User: The target is a bacterial YCII-related domain-containing protein.

Target sequence: MQYLLLICDDPEAEPYDPARDTIGDWVADNDAQGRTITGNRLRPPADAKTVRVRGDETLITDGPFAETRETIAGFDLLECGSLAEALDVAARHPMARFGRVEVRAVWPFEG

Starting minibinder: MKTEKEIIEEIAEVIKEYFSEEYIRYIRGGFLDNAAGWSFFRRDLFIKLRKGKLPRDKREKALELLKEYVAALNR

Predicted starting complex, target first:
Amino acid sequence: MQYLLLICDDPEAEPYDPARDTIGDWVADNDAQGRTITGNRLRPPADAKTVRVRGDETLITDGPFAETRETIAGFDLLECGSLAEALDVAARHPMARFGRVEVRAVWPFEG
Amino acid sequence: MKTEKEIIEEIAEVIKEYFSEEYIRYIRGGFLDNAAGWSFFRRDLFIKLRKGKLPRDKREKALELLKEYVAALNR
Repeated sequence: MQYLLLICDDPEAEPYDPARDTIGDWVADNDAQGRTITGNRLRPPADAKTVRVRGDETLITDGPFAETRETIAGFDLLECGSLAEALDVAARHPMARFGRVEVRAVWPFEG
Repeated sequence: MKTEKEIIEEIAEVIKEYFSEEYIRYIRGGFLDNAAGWSFFRRDLFIKLRKGKLPRDKREKALELLKEYVAALNR
């Protein structure tokens, strides 16, 4: 099953420690285990645009939704055998400690 | 003692031949001001190194400068 990991900043996270940032190992392990589908960083929130259509008007505003409180910095889409595996993989991402990681199971459209 | 701005410029100089001008603008523009940026920068360097597109000594220097930058931000 596919799982979307949202990599986020968290003001309450532990102080960053470079000795504990093993992101290279995390990436290599996912590649070796066949989990990696895709993943990237996102451009800063200042570059984001929000698009809404109201009646016949298209409204484009700068930034993410005003209701979004967390800064999403990146994402990874992974193939895992279970939610338990996805959570274990997420817990080993350095940003689970120095930020937070949200895990969302993908619900494919039925064909 | 180096300022945060001086360290950012050193990082940019070390890596500018291996990344786009746009990426360098983000480096100068606050990309490295939080933990997500620091971790993604390490990931960016790892990817380049693994593809043979960044010399090991340049990666090592960039990571050393990042450590200095984080320390400077915490002063």

Model: Every structure and binding outcome here is computed, and none is measured.

User: Do the binder edits Y23D, A36R and F40E reduce its affinity for the target?

Model: Yes, predicted affinity falls sharply. In the starting design, binder Tyr23 rests against target Arg41, binder Ala36 against target Met95, and binder Phe40 among target Ile7, Arg41, Ala73 and Gly74. The mutant has no reliable placement. Burying three new charges is probably costly, though their effects can't be separated. The starting design remains the reference, the design each mutant is built on and compared with.

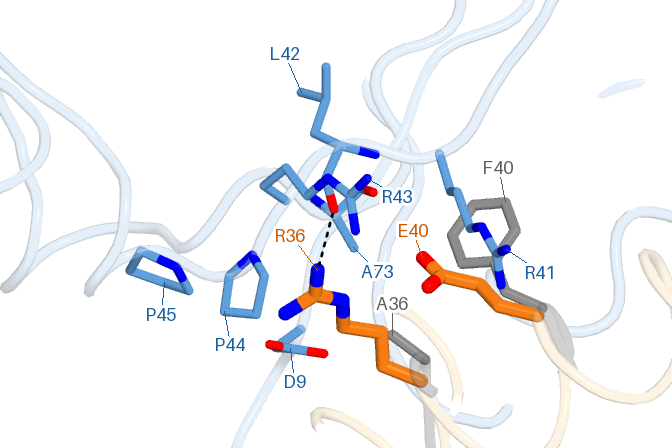
A36R and F40E near target Asp9, Arg41 and Ala73, with old side chains gray, new ones orange and target residues blue. These views use one predicted model apiece and draw its polar contacts as dashes; only those that persist from model to model count as bonds in the text.

User: Does the binder bind better with Y26D, W38R and S39R?

Model: No, it is predicted to bind far worse. In the reference, binder Tyr26 hydrogen-bonds to target Arg43 and Asp47, binder Trp38 lies against target Tyr16, and binder Ser39 hydrogen-bonds to target Asp21. Arginine may be too long for the serine's space, but the mutant's pose is too uncertain to tell.

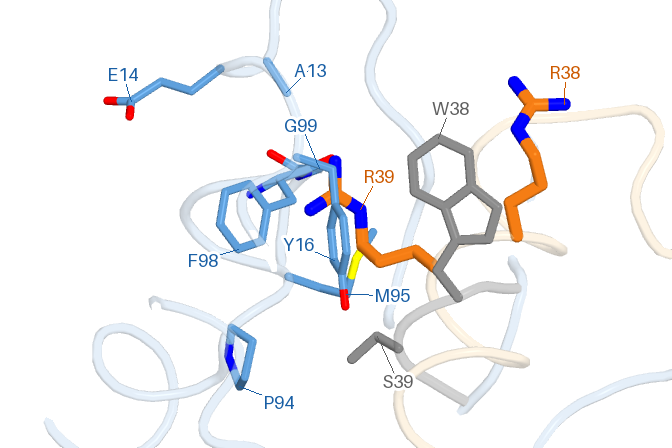
S39R and W38R, overlaid on the reference pose, near target Tyr16, Pro94 and Met95.

User: Tell me whether S39H, F46Y and L49Y affect binding.

Model: They seem to: predicted binding weakens. All three sit in binder helix 3, where Phe46 meets target Gly24 and Val27, while binder Leu49 has no lasting contact. No dependable pose emerges. One possibility is that histidine crowds the spot between target Asp21 and Met95.

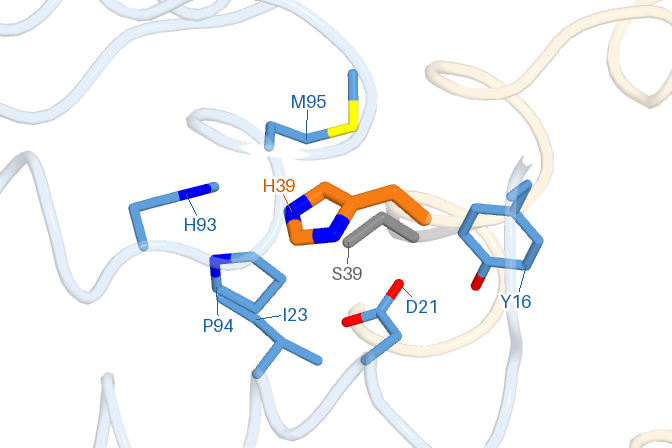
S39H beside target Asp21, Ile23 and Met95.

User: Is binding lower or higher after R42M and F46Y?

Model: Neither; it is predicted to be essentially the same, so the reference stays. Binder Met42 still touches target Asp21, without arginine's salt bridge, and binder Tyr46 covers target Gly24 and Val27 as phenylalanine does. This tolerance suggests that F46Y is not the previous mutant's main problem.

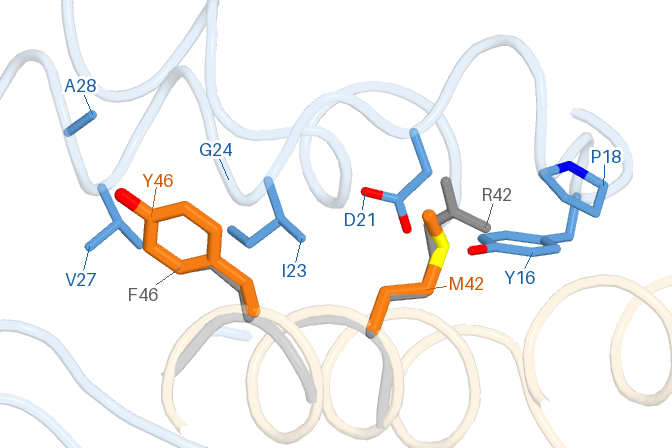
R42M and F46Y with target Asp21, Gly24 and Val27.

User: Choose one label for F31A with K67A: beneficial, detrimental, or neutral.

Model: Beneficial, as predicted binding improves, and this becomes the reference. Binder loop residue Phe31 leans on target Arg41, a contact alanine gives up. In binder helix 4, Ala67 grazes target Pro18, where lysine has no steady partner. These contacts don't explain the gain.

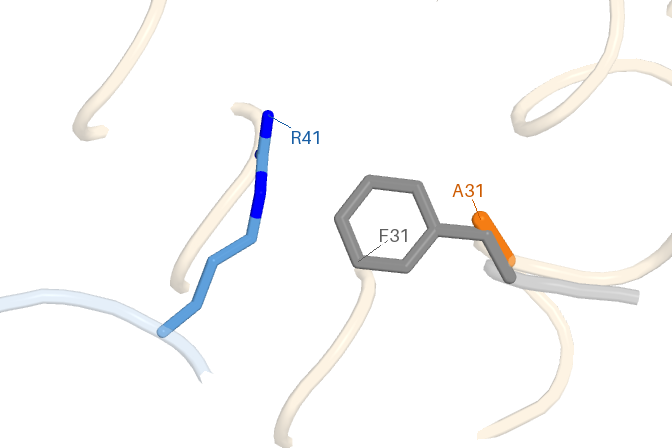
F31A next to target Arg41.

User: Do N34T and G37Q strengthen the binder's hold on the target?

Model: Yes, modelled binding strengthens, and both edits carry forward. Binder Thr34, in the loop before helix 3, keeps asparagine's hydrogen bond to target Asp9 and also nestles against it. The backbones of binder Ala35 and Ala36 now bond to that aspartate too, although Ala35 loses target Phe98. A helix's first turn has free NH groups that suit a carboxylate, so better seating there may explain the gain. Binder Gln37 makes no steady contact but could stiffen the helix relative to glycine.

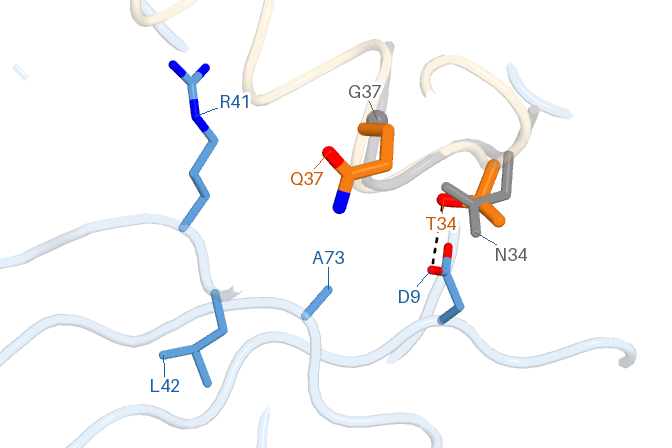
N34T and G37Q near target Asp9, Arg41 and Ala73.

User: Do A36G and D44N reduce affinity?

Model: Yes, computed affinity drops greatly. In the reference, binder Ala36 touches target Met95, and binder Asp44 forms a salt bridge with target Arg41. Glycine removes a methyl group and may loosen the helix, while asparagine removes the charge. Either could explain why the mutant finds no convincing pose.

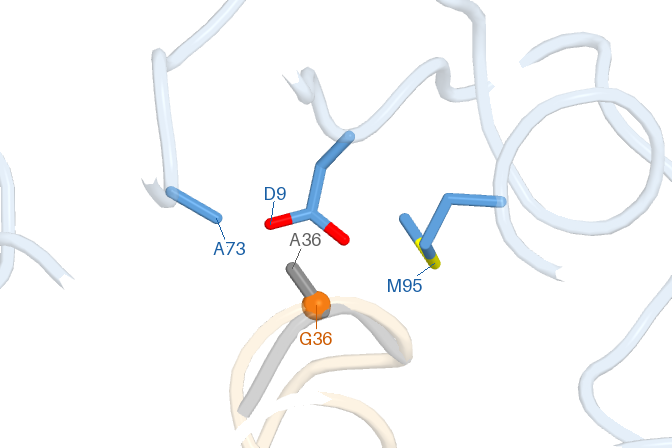
A36G with target Asp9, Ala73 and Met95.

User: Does the binder bind better with T34W and A36S?

Model: No, worse, according to the prediction. Binder Trp34 still touches target Asp9 but lacks threonine's hydrogen bond, and the backbone bond from binder Ala35 goes too. Binder Ser36 adds a side-chain bond to the same aspartate, apparently too little to compensate.

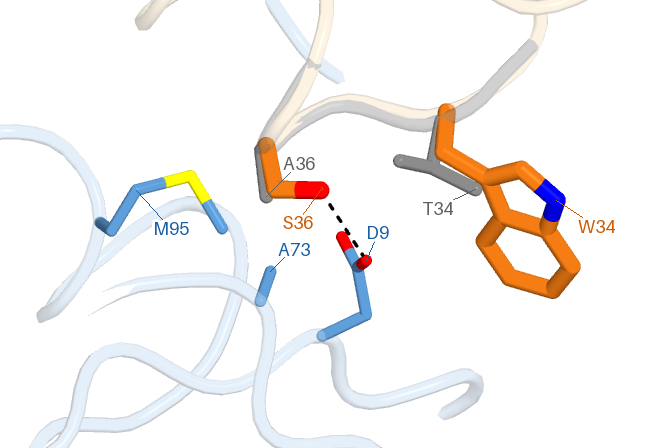
A36S and T34W near target Asp9 and Met95.

User: Tell me whether S39A and A67G affect binding.

Model: They seem to: modelled binding weakens a great deal. Binder Ala39 stays against target Met95 but has no hydroxyl to bond with target Asp21. Binder Gly67 only brushes target Pro18, which alanine sits against in the reference. The lost hydrogen bond is a plausible cause, though this pair alone can't establish it.

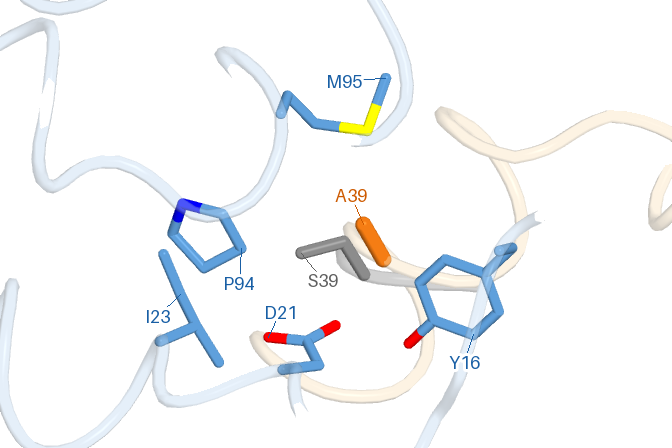
S39A beside target Asp21 and Met95.

User: Is binding lower or higher after E22W and Y26F?

Model: Much lower in the prediction. In the reference's helix 2, binder Glu22 pairs with target Arg43, and binder Tyr26 rests on target Pro44. The edits remove a charge and a hydroxyl near that arginine, which may prefer polar partners. The mutant's own contacts are unclear because it can't be placed reliably.

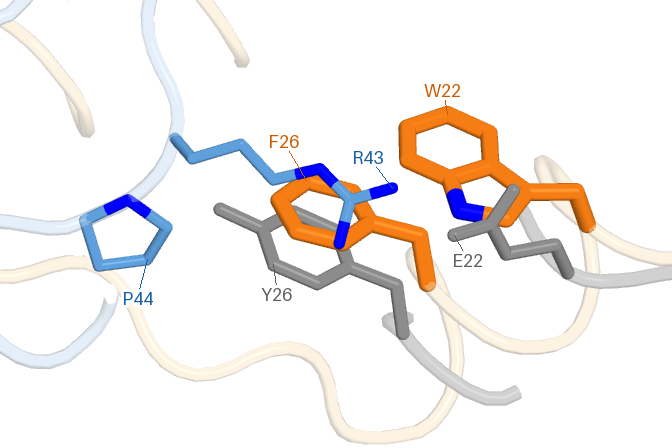
Y26F and E22W, overlaid on the reference pose, with target Arg43 and Pro44.

User: Which label fits Y26D, W38A and S39N: beneficial, detrimental, or neutral?

Model: Beneficial for predicted binding, making this the new reference. Binder Asp26 trades tyrosine's contact with target Pro44 for a salt bridge to target Arg43, taking over from binder Glu22. Binder Ala38 still reaches target Tyr16 without tryptophan's bulk. Binder Asn39 keeps the hydrogen bond to target Asp21 and adds contact with target Ile23. No single edit can be credited. Y26D also appears in the mutant with W38R and S39R, which casts suspicion on those arginines, although the background differs.

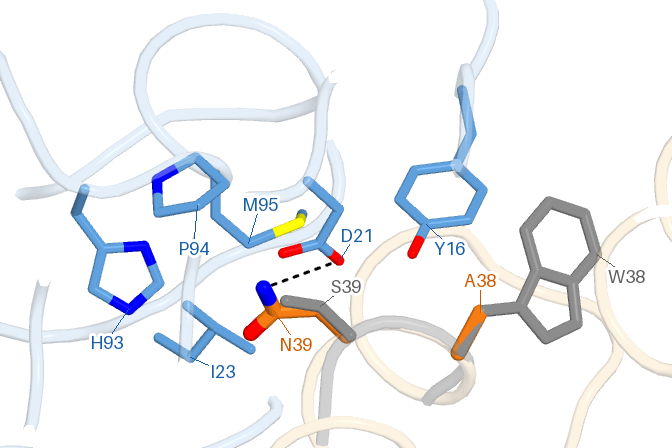
S39N and W38A among target Tyr16, Asp21, Ile23 and Met95.

User: Do A36S, N39V and R50K strengthen the binder's hold?

Model: No, binding is expected to get far weaker. Binder Val39 touches more of the target, adding Tyr16 and Pro94, but cannot hydrogen-bond to target Asp21. Binder Lys50 loses arginine's salt bridge to target Asp31. Binder Ser36 gains a bond to target Asp9 while binder Thr34 loses its own. Extra nonpolar contact seems a poor substitute for these polar pairings.

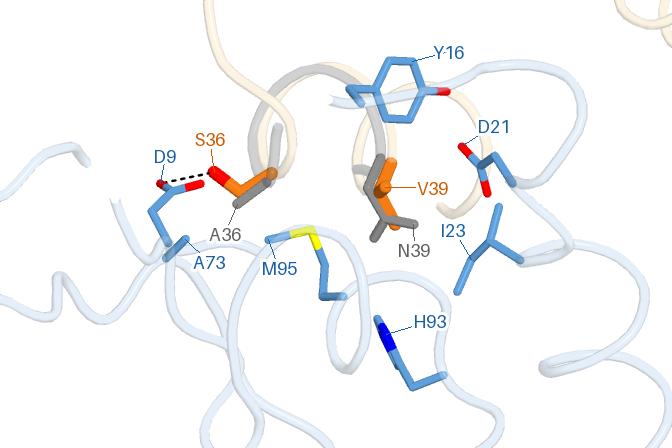
N39V and A36S near target Asp9, Asp21, Ile23 and Met95.

User: Do E22L and A67G reduce affinity?

Model: No, predicted affinity stays about as it is, and the reference is unchanged. Binder position 22 now only skims target Arg43, as either glutamate or leucine. Binder Gly67 again loses most of its contact with target Pro18. Its apparent harmlessness here points to S39A as the likelier cause of the drop when those two are paired.

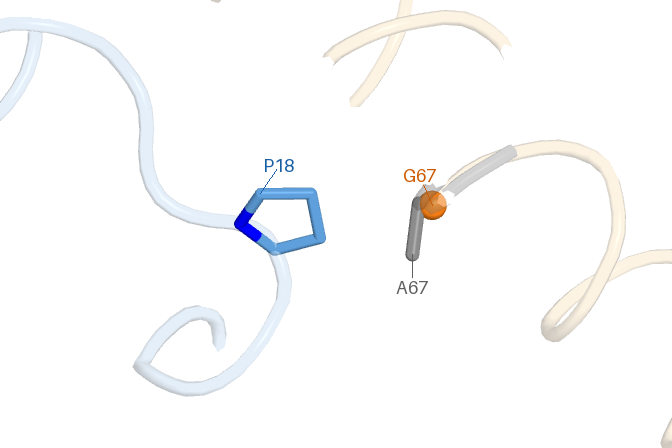
A67G beside target Pro18.

User: Does the binder bind better with A38R and R43Y?

Model: No, modelled binding is far worse. The binder's own Arg43, in helix 3, lays its chain along target Ile23 and Val27 and ends in a salt bridge with target Asp76. Tyrosine cannot supply that charge, and arginine in place of binder Ala38 may fit poorly by target Tyr16. Without a trustworthy pose, both remain suspects.

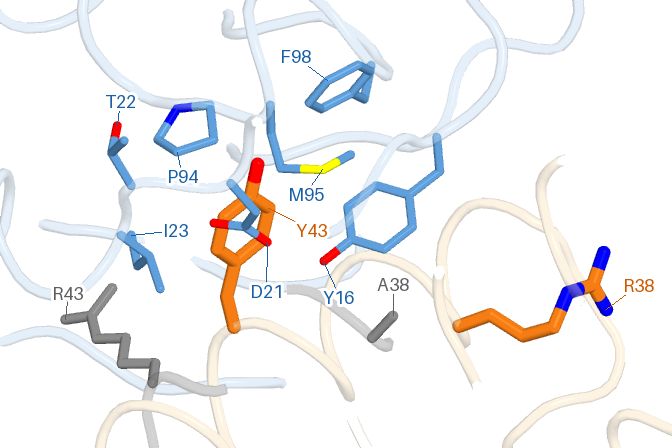
R43Y and A38R, overlaid on the reference pose, near target Tyr16, Ile23 and Met95.

User: Tell me whether T34H and R43I affect binding.

Model: They seem to: predicted binding weakens severely. The edits remove the binder threonine that bonds to target Asp9 and the binder arginine that pairs with target Asp76. Isoleucine offers only nonpolar surface, and histidine may not reproduce threonine's geometry. The complex is too uncertain to show new contacts.

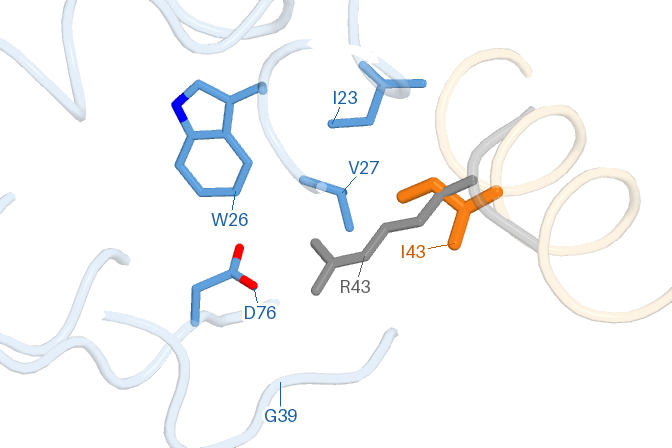
R43I with target Ile23, Val27 and Asp76.

User: Is binding lower or higher after A35V and F40Y?

Model: Lower, by prediction. Binder Val35 keeps alanine's contacts and adds target Phe98, but binder Thr34 no longer sits as closely against target Asp9. Binder Tyr40 occupies phenylalanine's site while losing target Asn40. The larger valine may shift the helix start, or the added hydroxyl may be awkward near target Ile7.

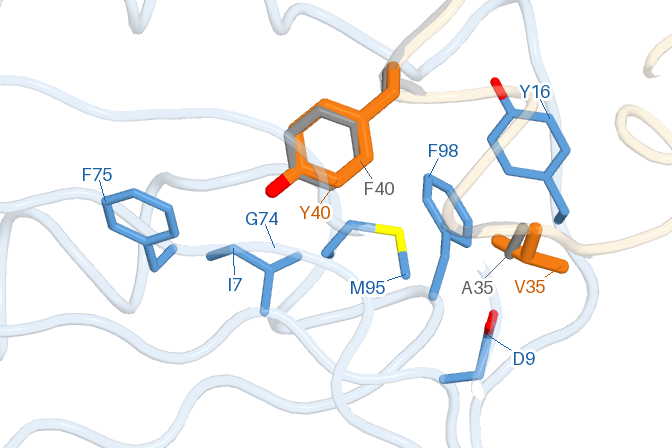
F40Y and A35V among target Ile7, Asp9, Gly74 and Phe98.

User: Do A35V, Q37F and F46I strengthen the binder's hold?

Model: No, computed binding gets much weaker. Binder Val35 again reaches target Phe98, and binder Phe37 meets target Arg41, whereas glutamine only grazes target Pro44. However, binder residues 34 and 35 both lose their hydrogen bonds to target Asp9. Binder Ile46 also gives up target Val27 and scarcely reaches target Gly24. Helix 3 appears less well seated at both places.

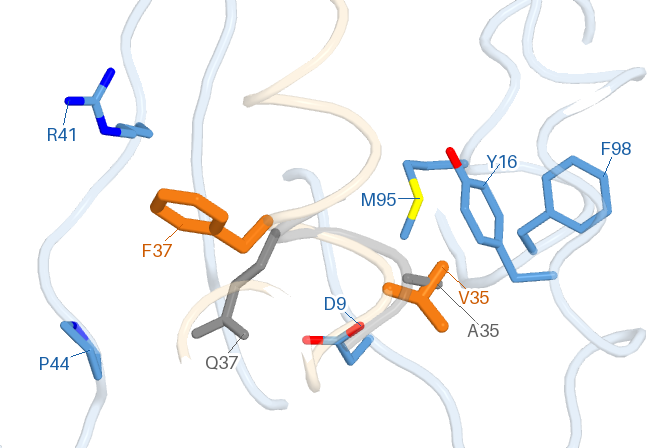
A35V and Q37F near target Asp9, Arg41 and Phe98.

User: Do R42L, R43M and A67L reduce affinity?

Model: Yes, predicted affinity falls steeply. Binder Met43 keeps contact with target Ile23 and Val27 but loses the salt bridge to target Asp76. Binder Leu42 loses arginine's hydrogen bond to the backbone of target Asp21, along with its contact with target Ile23. Binder Leu67 adds target Ala19, which seemingly cannot offset the missing polar bonds.

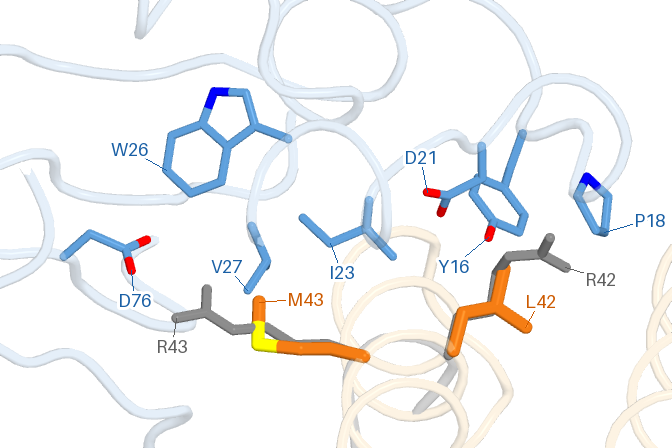
R42L and R43M with target Asp21, Ile23, Val27 and Asp76.

User: Which design comes out best overall?

Model: The reference carrying Y26D, F31A, N34T, G37Q, W38A, S39N and K67A, which is predicted to bind far better than the start, with a confidently modelled interface.

Its sequence: MKTEKEIIEEIAEVIKEYFSEEYIRDIRGGALDTAAQANFFRRDLFIKLRKGKLPRDKREKALELLAEYVAALNR

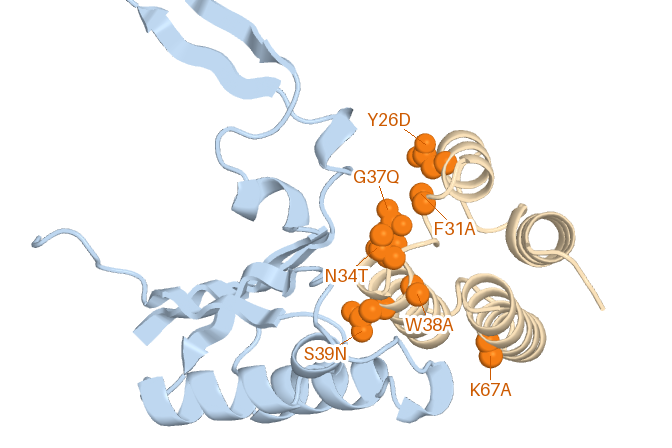
The whole final complex, with the target pale blue, the binder pale orange and side chains that differ from the start as orange spheres.

User: What does this target want from a binder?

Model: The predictions favor a helix that gives the target's aspartates polar partners, although grouped edits make each position's role an inference. Target Asp9 takes binder Thr34 and the backbones of the small Ala35 and Ala36. Target Asp21 suits a compact hydrogen-bond donor, asparagine or serine, at binder position 39. Target Asp76 and Asp31 pair with binder Arg43 and Arg50. In return, binder Asp44 and Asp26 meet target Arg41 and Arg43.

For nonpolar contact, they favor phenylalanine at binder position 40, against target Ile7, Ala73 and Gly74, and an aromatic ring at binder position 46, over target Gly24 and Val27. Alanine suffices at binder position 38, and positions 22 and 67 look tolerant in the final design.

The changes to avoid in the binder appear to be charges at 36 or 40, arginine at 38, large rings at 34, valine at 35, bulky or nonpolar residues at 39, and replacing Arg43. Mutants that gain nonpolar contact while giving up several bonds to the aspartates are consistently predicted to bind worse.